# Mutating a minibinder against a Calx-beta domain-containing protein

The target was a Calx-beta domain-containing protein from Bacteroidia, possibly a single domain of it. The site spanned beta strands, neighboring loops and a helical stretch near the N-terminus.

Target sequence: MKKIIVMLLALVALCGCQKEEFEGFDMPFVKVTTTTGASQTVVLSNVNNINTYVVSVSSKMLTTALVVNYEIVVGDGLQEGVDYELVTTGNQLTFEPGIYDMPIRIKWLAHPVDETKDNTLTIRLTGNSQNLHLGVPGPDGLQKQLVIEKKN

Starting binder, 66 residues in three helices: QDARERPAYDAGLQFLIYFFYKFKIESDEEIEEVVDVIFKQFGLDPDNEEYRQQFINLLEEFRRSQ

Modelled complex:
Amino acid sequence: MKKIIVMLLALVALCGCQKEEFEGFDMPFVKVTTTTGASQTVVLSNVNNINTYVVSVSSKMLTTALVVNYEIVVGDGLQEGVDYELVTTGNQLTFEPGIYDMPIRIKWLAHPVDETKDNTLTIRLTGNSQNLHLGVPGPDGLQKQLVIEKKN
Amino acid sequence: QDARERPAYDAGLQFLIYFFYKFKIESDEEIEEVVDVIFKQFGLDPDNEEYRQQFINLLEEFRRSQ
Repeated sequence: MKKIIVMLLALVALCGCQKEEFEGFDMPFVKVTTTTGASQTVVLSNVNNINTYVVSVSSKMLTTALVVNYEIVVGDGLQEGVDYELVTTGNQLTFEPGIYDMPIRIKWLAHPVDETKDNTLTIRLTGNSQNLHLGVPGPDGLQKQLVIEKKN
Repeated sequence: QDARERPAYDAGLQFLIYFFYKFKIESDEEIEEVVDVIFKQFGLDPDNEEYRQQFINLLEEFRRSQ
């Protein structure tokens, strides 16, 4: 049995595998990904499609609404109305208690890109009303932003 | 999106974050084995491919960040 699996099984056996036994490790956070949990993805420049991206909360049940702030950062190779349109507008999402996922939808437009330019659109979390971690806890802030590259 | 499964998903996710700081994942095979253990231990539906892919993608990002 591999060392990593032996250590994982030992931790599970010692901790009893219930959420309560990890309350000392309960570090609530917000993240943004594709529907499959990726923080990097590609869209093809020859299709028209509305894609759904997901902002998610991992925490104990909310007792008050959580406001999550985000920004859309667009590289110099993409233009709104030519390469994409923002179906979800604004810069905030509000999670009422019991809501853990909210969509950001972008319509991608069929239009070739200039491969010498920055053809990315990034959805970046910038803050929230309850001071939850941006991205997965740790020094790298995994999944605090989603980079979408439009490619020929 | 099953209301009963979301608490199990979040518990598994918090455990994975804890695990990331304790161990180094070195291969794609190890990623799949970790996800399988999490699914069994936290009672996640083995047919929930969306949750499975979310754990796989997070583990791949974690491995790349190390």

All structures and binding effects described here were predicted by computation, and none was measured.

## 1. S65A

Binder S65, at the end of helix 3, hydrogen-bonded to target D140. Alanine was predicted to be tolerated, without gain, so the starting sequence remained the working design. A65 still rested against that aspartate, suggesting the hydrogen bond was worth little.

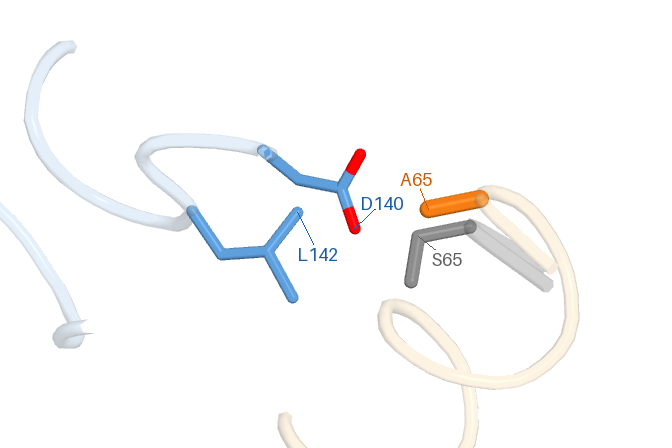
S65A beside target D140 and L142, with the old side chain gray, the new one orange and target residues blue. Dashes in these pictures mark polar contacts in a single prediction; the description keeps to bonds found in a majority of the models.

## 2. F62M and S65A

S65A returned alongside a mutation of binder F62, whose ring lay against target L142. Computed binding went up, and the pair entered the working design. M62 kept the leucine contact, and binder E61 gained a hydrogen bond to target Q143. Since S65A alone had been neutral, methionine probably made the difference, perhaps by fitting more flexibly than a ring.

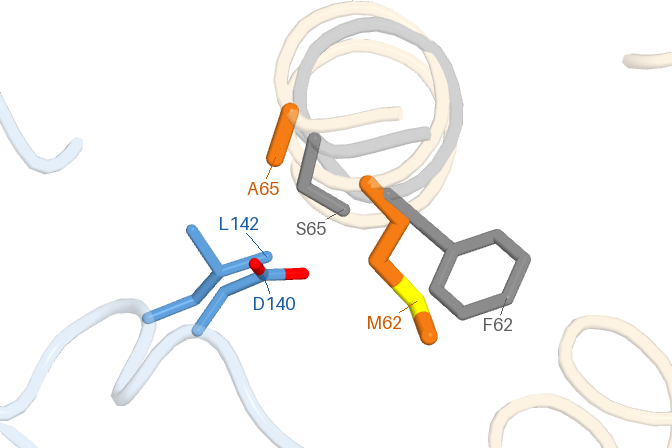
F62M and S65A with target D140 and L142.

## 3. Q14H

In helix 1, binder Q14 touched target D26 and hydrogen-bonded to target S58 and the M27 backbone. Histidine was predicted to be advantageous and was kept. It lost the backbone bond but held the serine and reached target F29. A ring that can also hydrogen-bond plausibly suits this partly aromatic, partly polar spot.

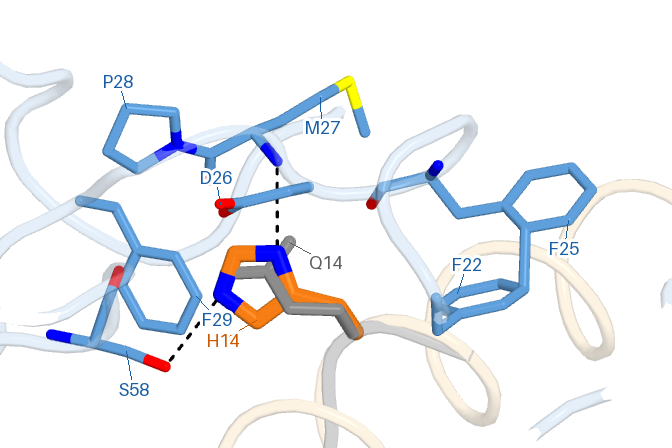
Q14H among target D26, M27, F29 and S58.

## 4. Q41V

Binder Q41, in helix 2, contacted target V12 and bonded to the target C17 backbone. Valine left computed binding about level and was not retained. It touched target V12 and Q18, so packing may have offset the missing bond.

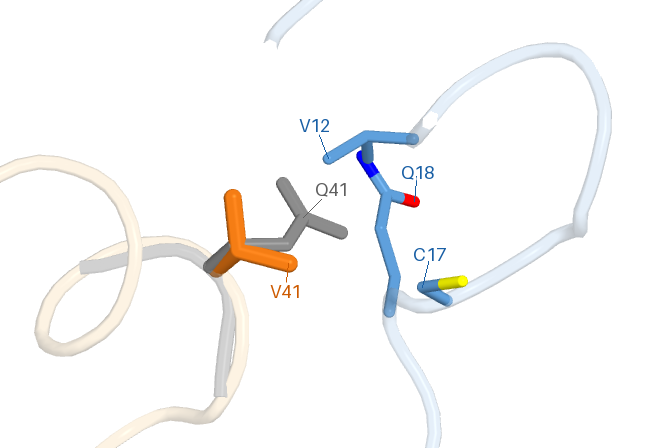
Q41V near target V12, C17 and Q18.

## 5. H14N, F19W and E33Y

Binder H14 bridged target F29 and S58, binder F19 lay against target I4, L8 and L11, and binder E33 formed a salt bridge with target K2. The triple mutant scored far below the working design and was dropped. The binder shifted, placing N14 on target F22 and F25, W19 on target V6 and L9, and Y33 on target M7. The altered shapes probably no longer fitted the original arrangement, though no single mutation could be blamed.

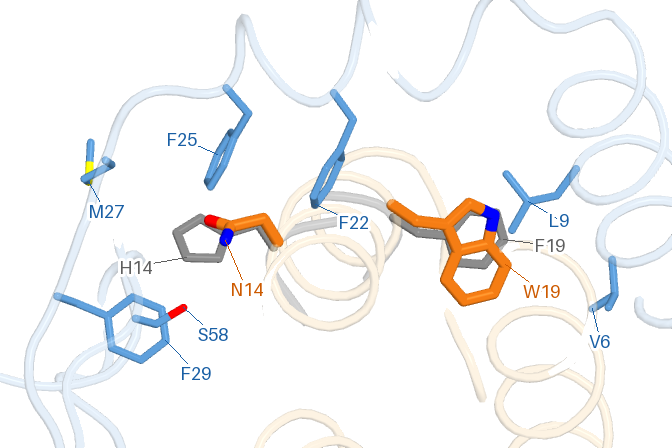
H14N and F19W with target V6, L9, F22, F25 and S58.

## 6. Y21R

Late in helix 1, binder Y21 leaned on target G138 and P139. Arginine was computed to be neutral and was not adopted. It hydrogen-bonded to the target P137 backbone instead, apparently an even trade for the ring's packing.

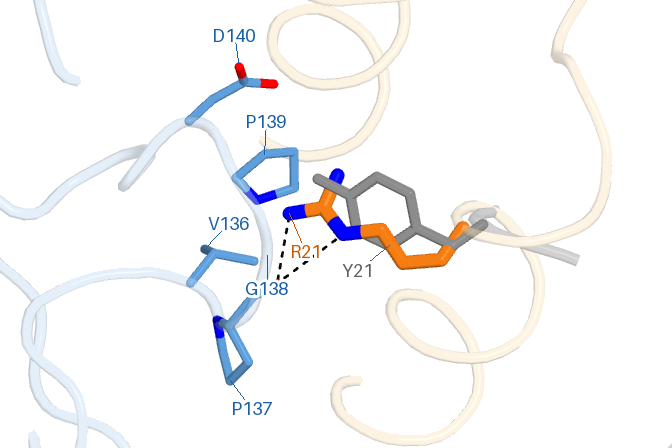
Y21R at the target loop from V136 to D140.

## 7. A8L and D10G

Early in helix 1, binder A8 grazed target K19, while binder D10 hydrogen-bonded to target S58. The pair was predicted to be tolerated, leaving the working design unchanged. L8 settled against the lysine, whereas G10 lost the serine bond. The effects may have cancelled, or both may have been small.

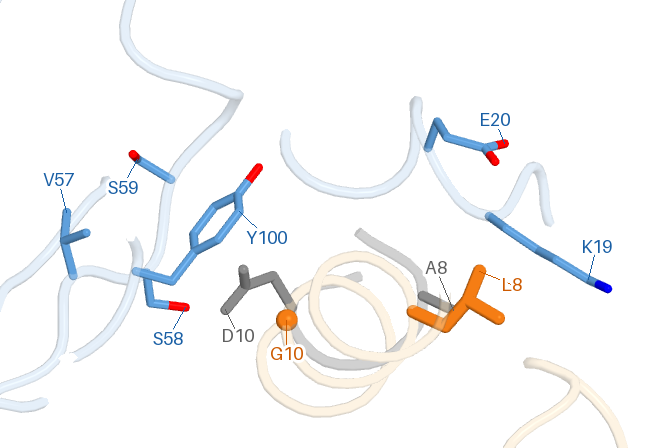
A8L and D10G near target K19, S58 and Y100.

## 8. P7E, E50L and Q54R

Binder P7 in helix 1 and E50 in helix 3 only brushed target E20 and T35, respectively. Binder Q54 held the target's T35–G37 loop through packing and hydrogen bonds. This design came out ahead in the prediction, and all three mutations were carried forward. R54 kept the loop contacts and added a salt bridge to target D101, L50 met target T36, and E7 skimmed target M61. The charge pair and added packing were plausible contributors, but neither was tested alone.

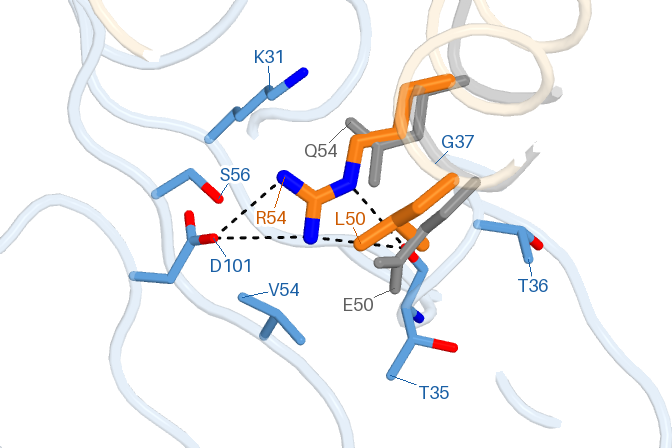
E50L and Q54R with target T35, T36, G37 and D101.

## 9. H14M and I17Y

Binder H14 now bonded to target S58 and the F25 backbone. One turn along, binder I17 nestled among target F25, F29 and V136. Computed binding went down sharply, and the pair was discarded. M14 made neither hydrogen bond and touched only target D26, while Y17 lay on target V136 and P137. Both had left target F29, which, along with the lost bonds, may explain the drop.

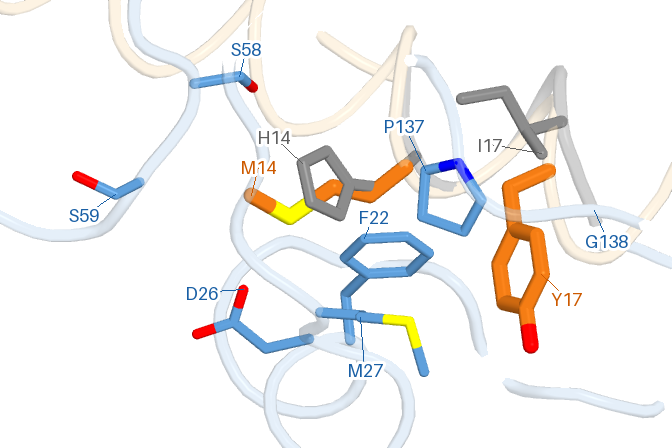
H14M and I17Y near target D26, S58 and P137.

## 10. D10N

Binder D10, hydrogen-bonded to target S58, was exchanged for its uncharged counterpart. The design scored level with the working design and was set aside. N10 bonded to the target S59 backbone, seemingly swapping one polar contact for a comparable one.

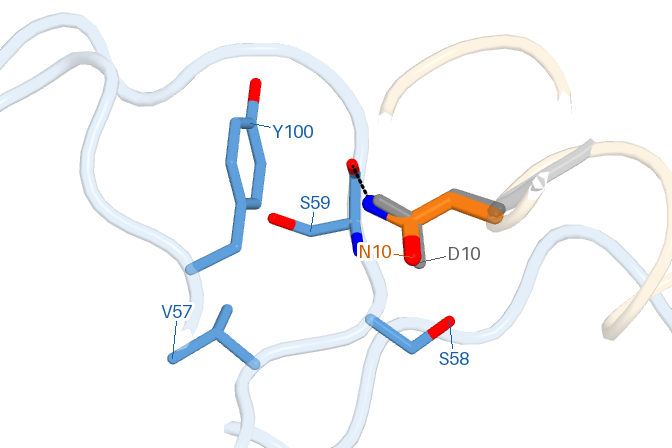
D10N beside target V57, S58 and S59.

## 11. E30R, L50P and N57I

Binder E30, in helix 2, touched target I4. Binder L50 rested on target T36, whose backbone was bonded to binder N57. Computed binding hardly moved, and none of the mutations was kept. R30 and P50 made no lasting target contact, while I57 lay along target T36–A38 without the bond. The lost contacts may have been minor, or balanced by new packing.

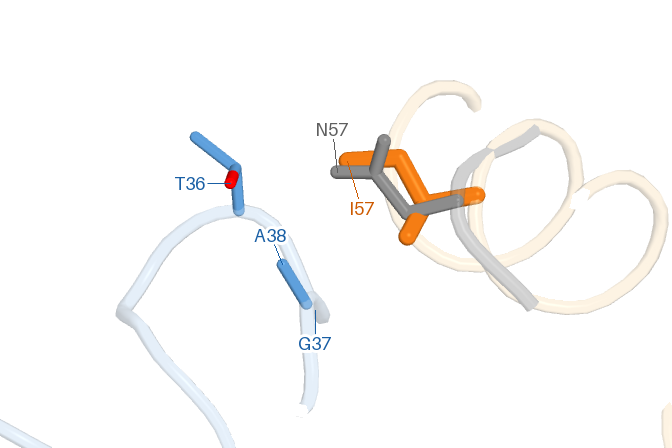
N57I against target T36, G37 and A38.

## 12. D10N, Y18K and K40E

Binder D10 engaged target S58, binder Y18 lay among target L11, F22 and F25, and binder K40 had no regular target partner. The combination was predicted to be tolerated but was not taken forward. N10 touched target F25, K18 paired with target D26, and E40 stayed free. The new salt bridge may have compensated for lost aromatic packing.

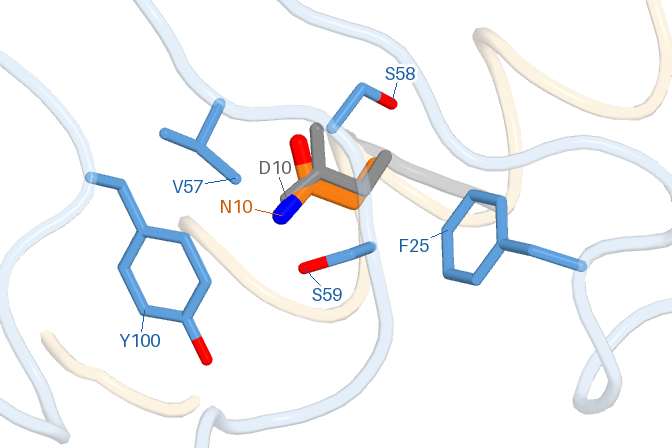
D10N with target F25, S58 and S59.

## 13. A11K and F19I

In helix 1, binder A11 just reached target K19 and F22, and binder F19 covered target I4, L8 and L11. The prediction was essentially unchanged, so the working design stood. K11 met target F25, and I19 had no persistent target contact, hinting that the target's N-terminal hydrophobic patch was not essential.

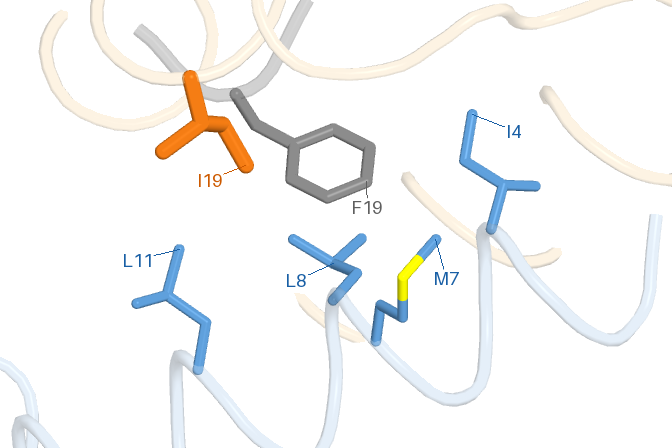
F19I near target I4, L8 and L11.

## 14. H14Q and N57T

Binder H14, which touched target F29 and bonded to target S58, reverted to glutamine. Binder N57, bonded to the target T36 backbone, became threonine. The pair was computed to be unfavorable and was rejected. T57 preserved its predecessor's contacts, while Q14 kept the serine but lost the phenylalanine. That fitted the preference for histidine in design 3, although binder L50 and R54 also lost loop contacts, so threonine may have contributed.

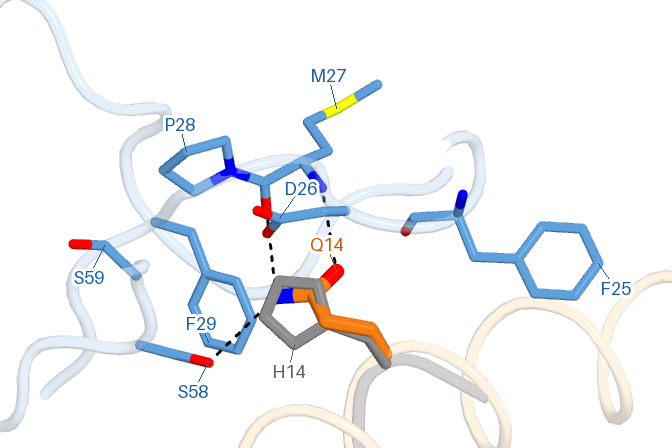
H14Q among target D26, M27, F29 and S58.

## 15. L50F and E61P

Binder L50 sat on target T36, and binder E61 hydrogen-bonded to target Q143 and to both the side chain and backbone of target S39. The mutations were predicted to be severely damaging and were abandoned. F50 only grazed target T35, and P61 target L142. Proline removed those hydrogen bonds and could have distorted helix 3, making it the likelier cause, though it was not tested alone.

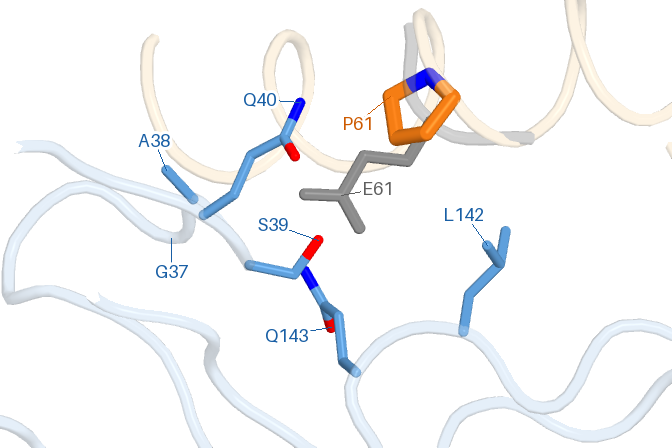
E61P near target S39, L142 and Q143.

## 16. D10Q and I25V

Binder D10 bonded to target S58, while binder I25, in a loop, lightly touched target I4. This design came out behind in the prediction and was not kept. Q10 bonded to the target S59 backbone, V25 lost contact, and binder R6 lost its bond to target V57 and its salt bridge to target D101. Designs with glycine or asparagine at position 10 had been tolerated, so glutamine's length seemed a likelier problem than the missing charge, without excluding I25V.

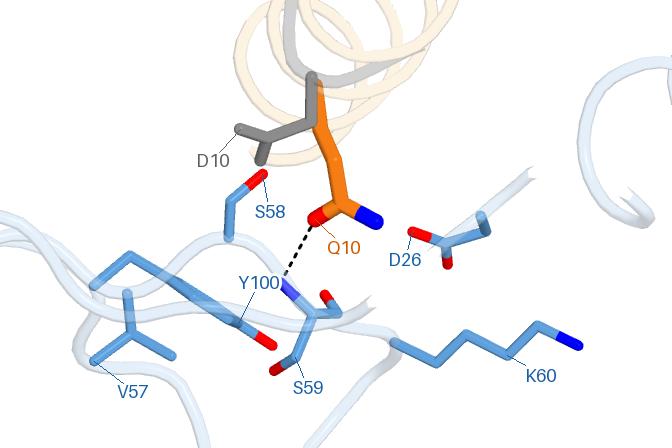
D10Q beside target V57, S58, S59 and Y100.

## 17. D10N and L13E

The mutation of binder D10, next to target S58, was now combined with one at binder L13, which lay on target F29. Computed binding went up, and both joined the working design. E13 kept the phenylalanine contact while adding a salt bridge to target K31 and a hydrogen bond to target S58. N10 bonded to the backbone of target V57 and S59. Because D10N alone had been neutral, the gain probably required L13E, with asparagine perhaps avoiding repulsion between neighboring acids.

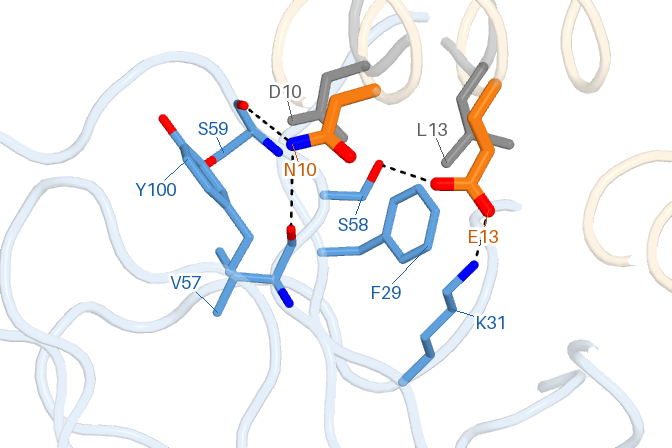
D10N and L13E with target F29, K31 and V57–S59.

## 18. R6I and R54H

Binder R6 and R54 both formed salt bridges with target D101, and also contacted target Y100 and the T35–T36 loop, respectively. The double mutant scored below the working design and was discarded. I6 still touched the tyrosine and H54 still held the loop, but both salt bridges were gone, the most likely reason for the decline.

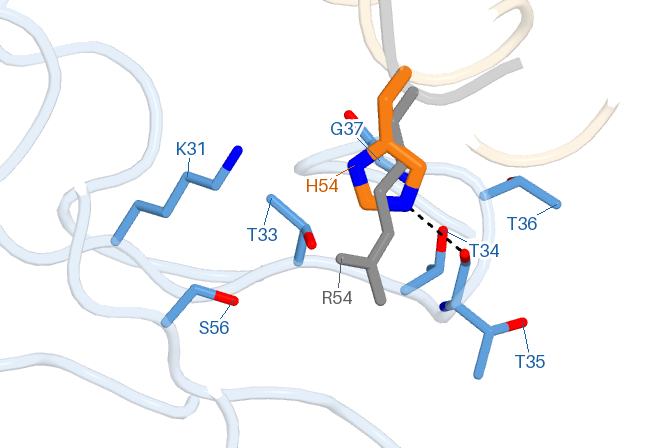
R54H near target T35, T36 and G37.

## The best design and what the target wants

Design 17 was the best overall, with predicted binding far above the start and a confidently modelled interface. It carried P7E, D10N, L13E, Q14H, E50L, Q54R, F62M and S65A.

Final sequence: QDAREREAYNAGEHFLIYFFYKFKIESDEEIEEVVDVIFKQFGLDPDNELYRQRFINLLEEMRRAQ

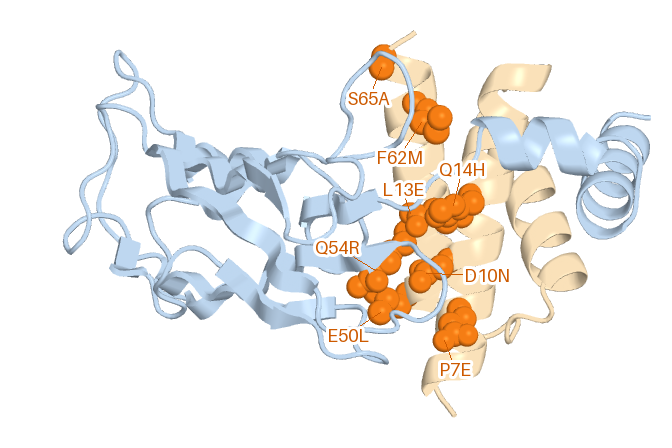
The final complex, with the target pale blue, the binder pale orange and side chains that differ from the start as orange spheres.

The predictions favored an interface carried by binder helices 1 and 3. On helix 1, they favored a short polar residue at position 10, glutamate at 13 facing target K31, and histidine at 14 between target F29 and S58. Binder F15, I17, Y18 and Y21 supplied hydrophobic packing around target F22, F25 and V136, although designs with basic residues at 18 or 21 were tolerated.

On helix 3, they favored a hydrogen-bonding glutamate at 61 for target S39 and Q143, and a flexible hydrophobic residue at 62 against target L142. Arginines at binder positions 6 and 54 tied both helices to target D101. Helix 2 and position 65 appeared to matter less.

The predictions disfavored designs that replaced binder H14, removed both arginines, put proline at 61, or enlarged the side chain at 10 or 17. Each of those warnings came from mutations made in combination, so the individual costs remained uncertain.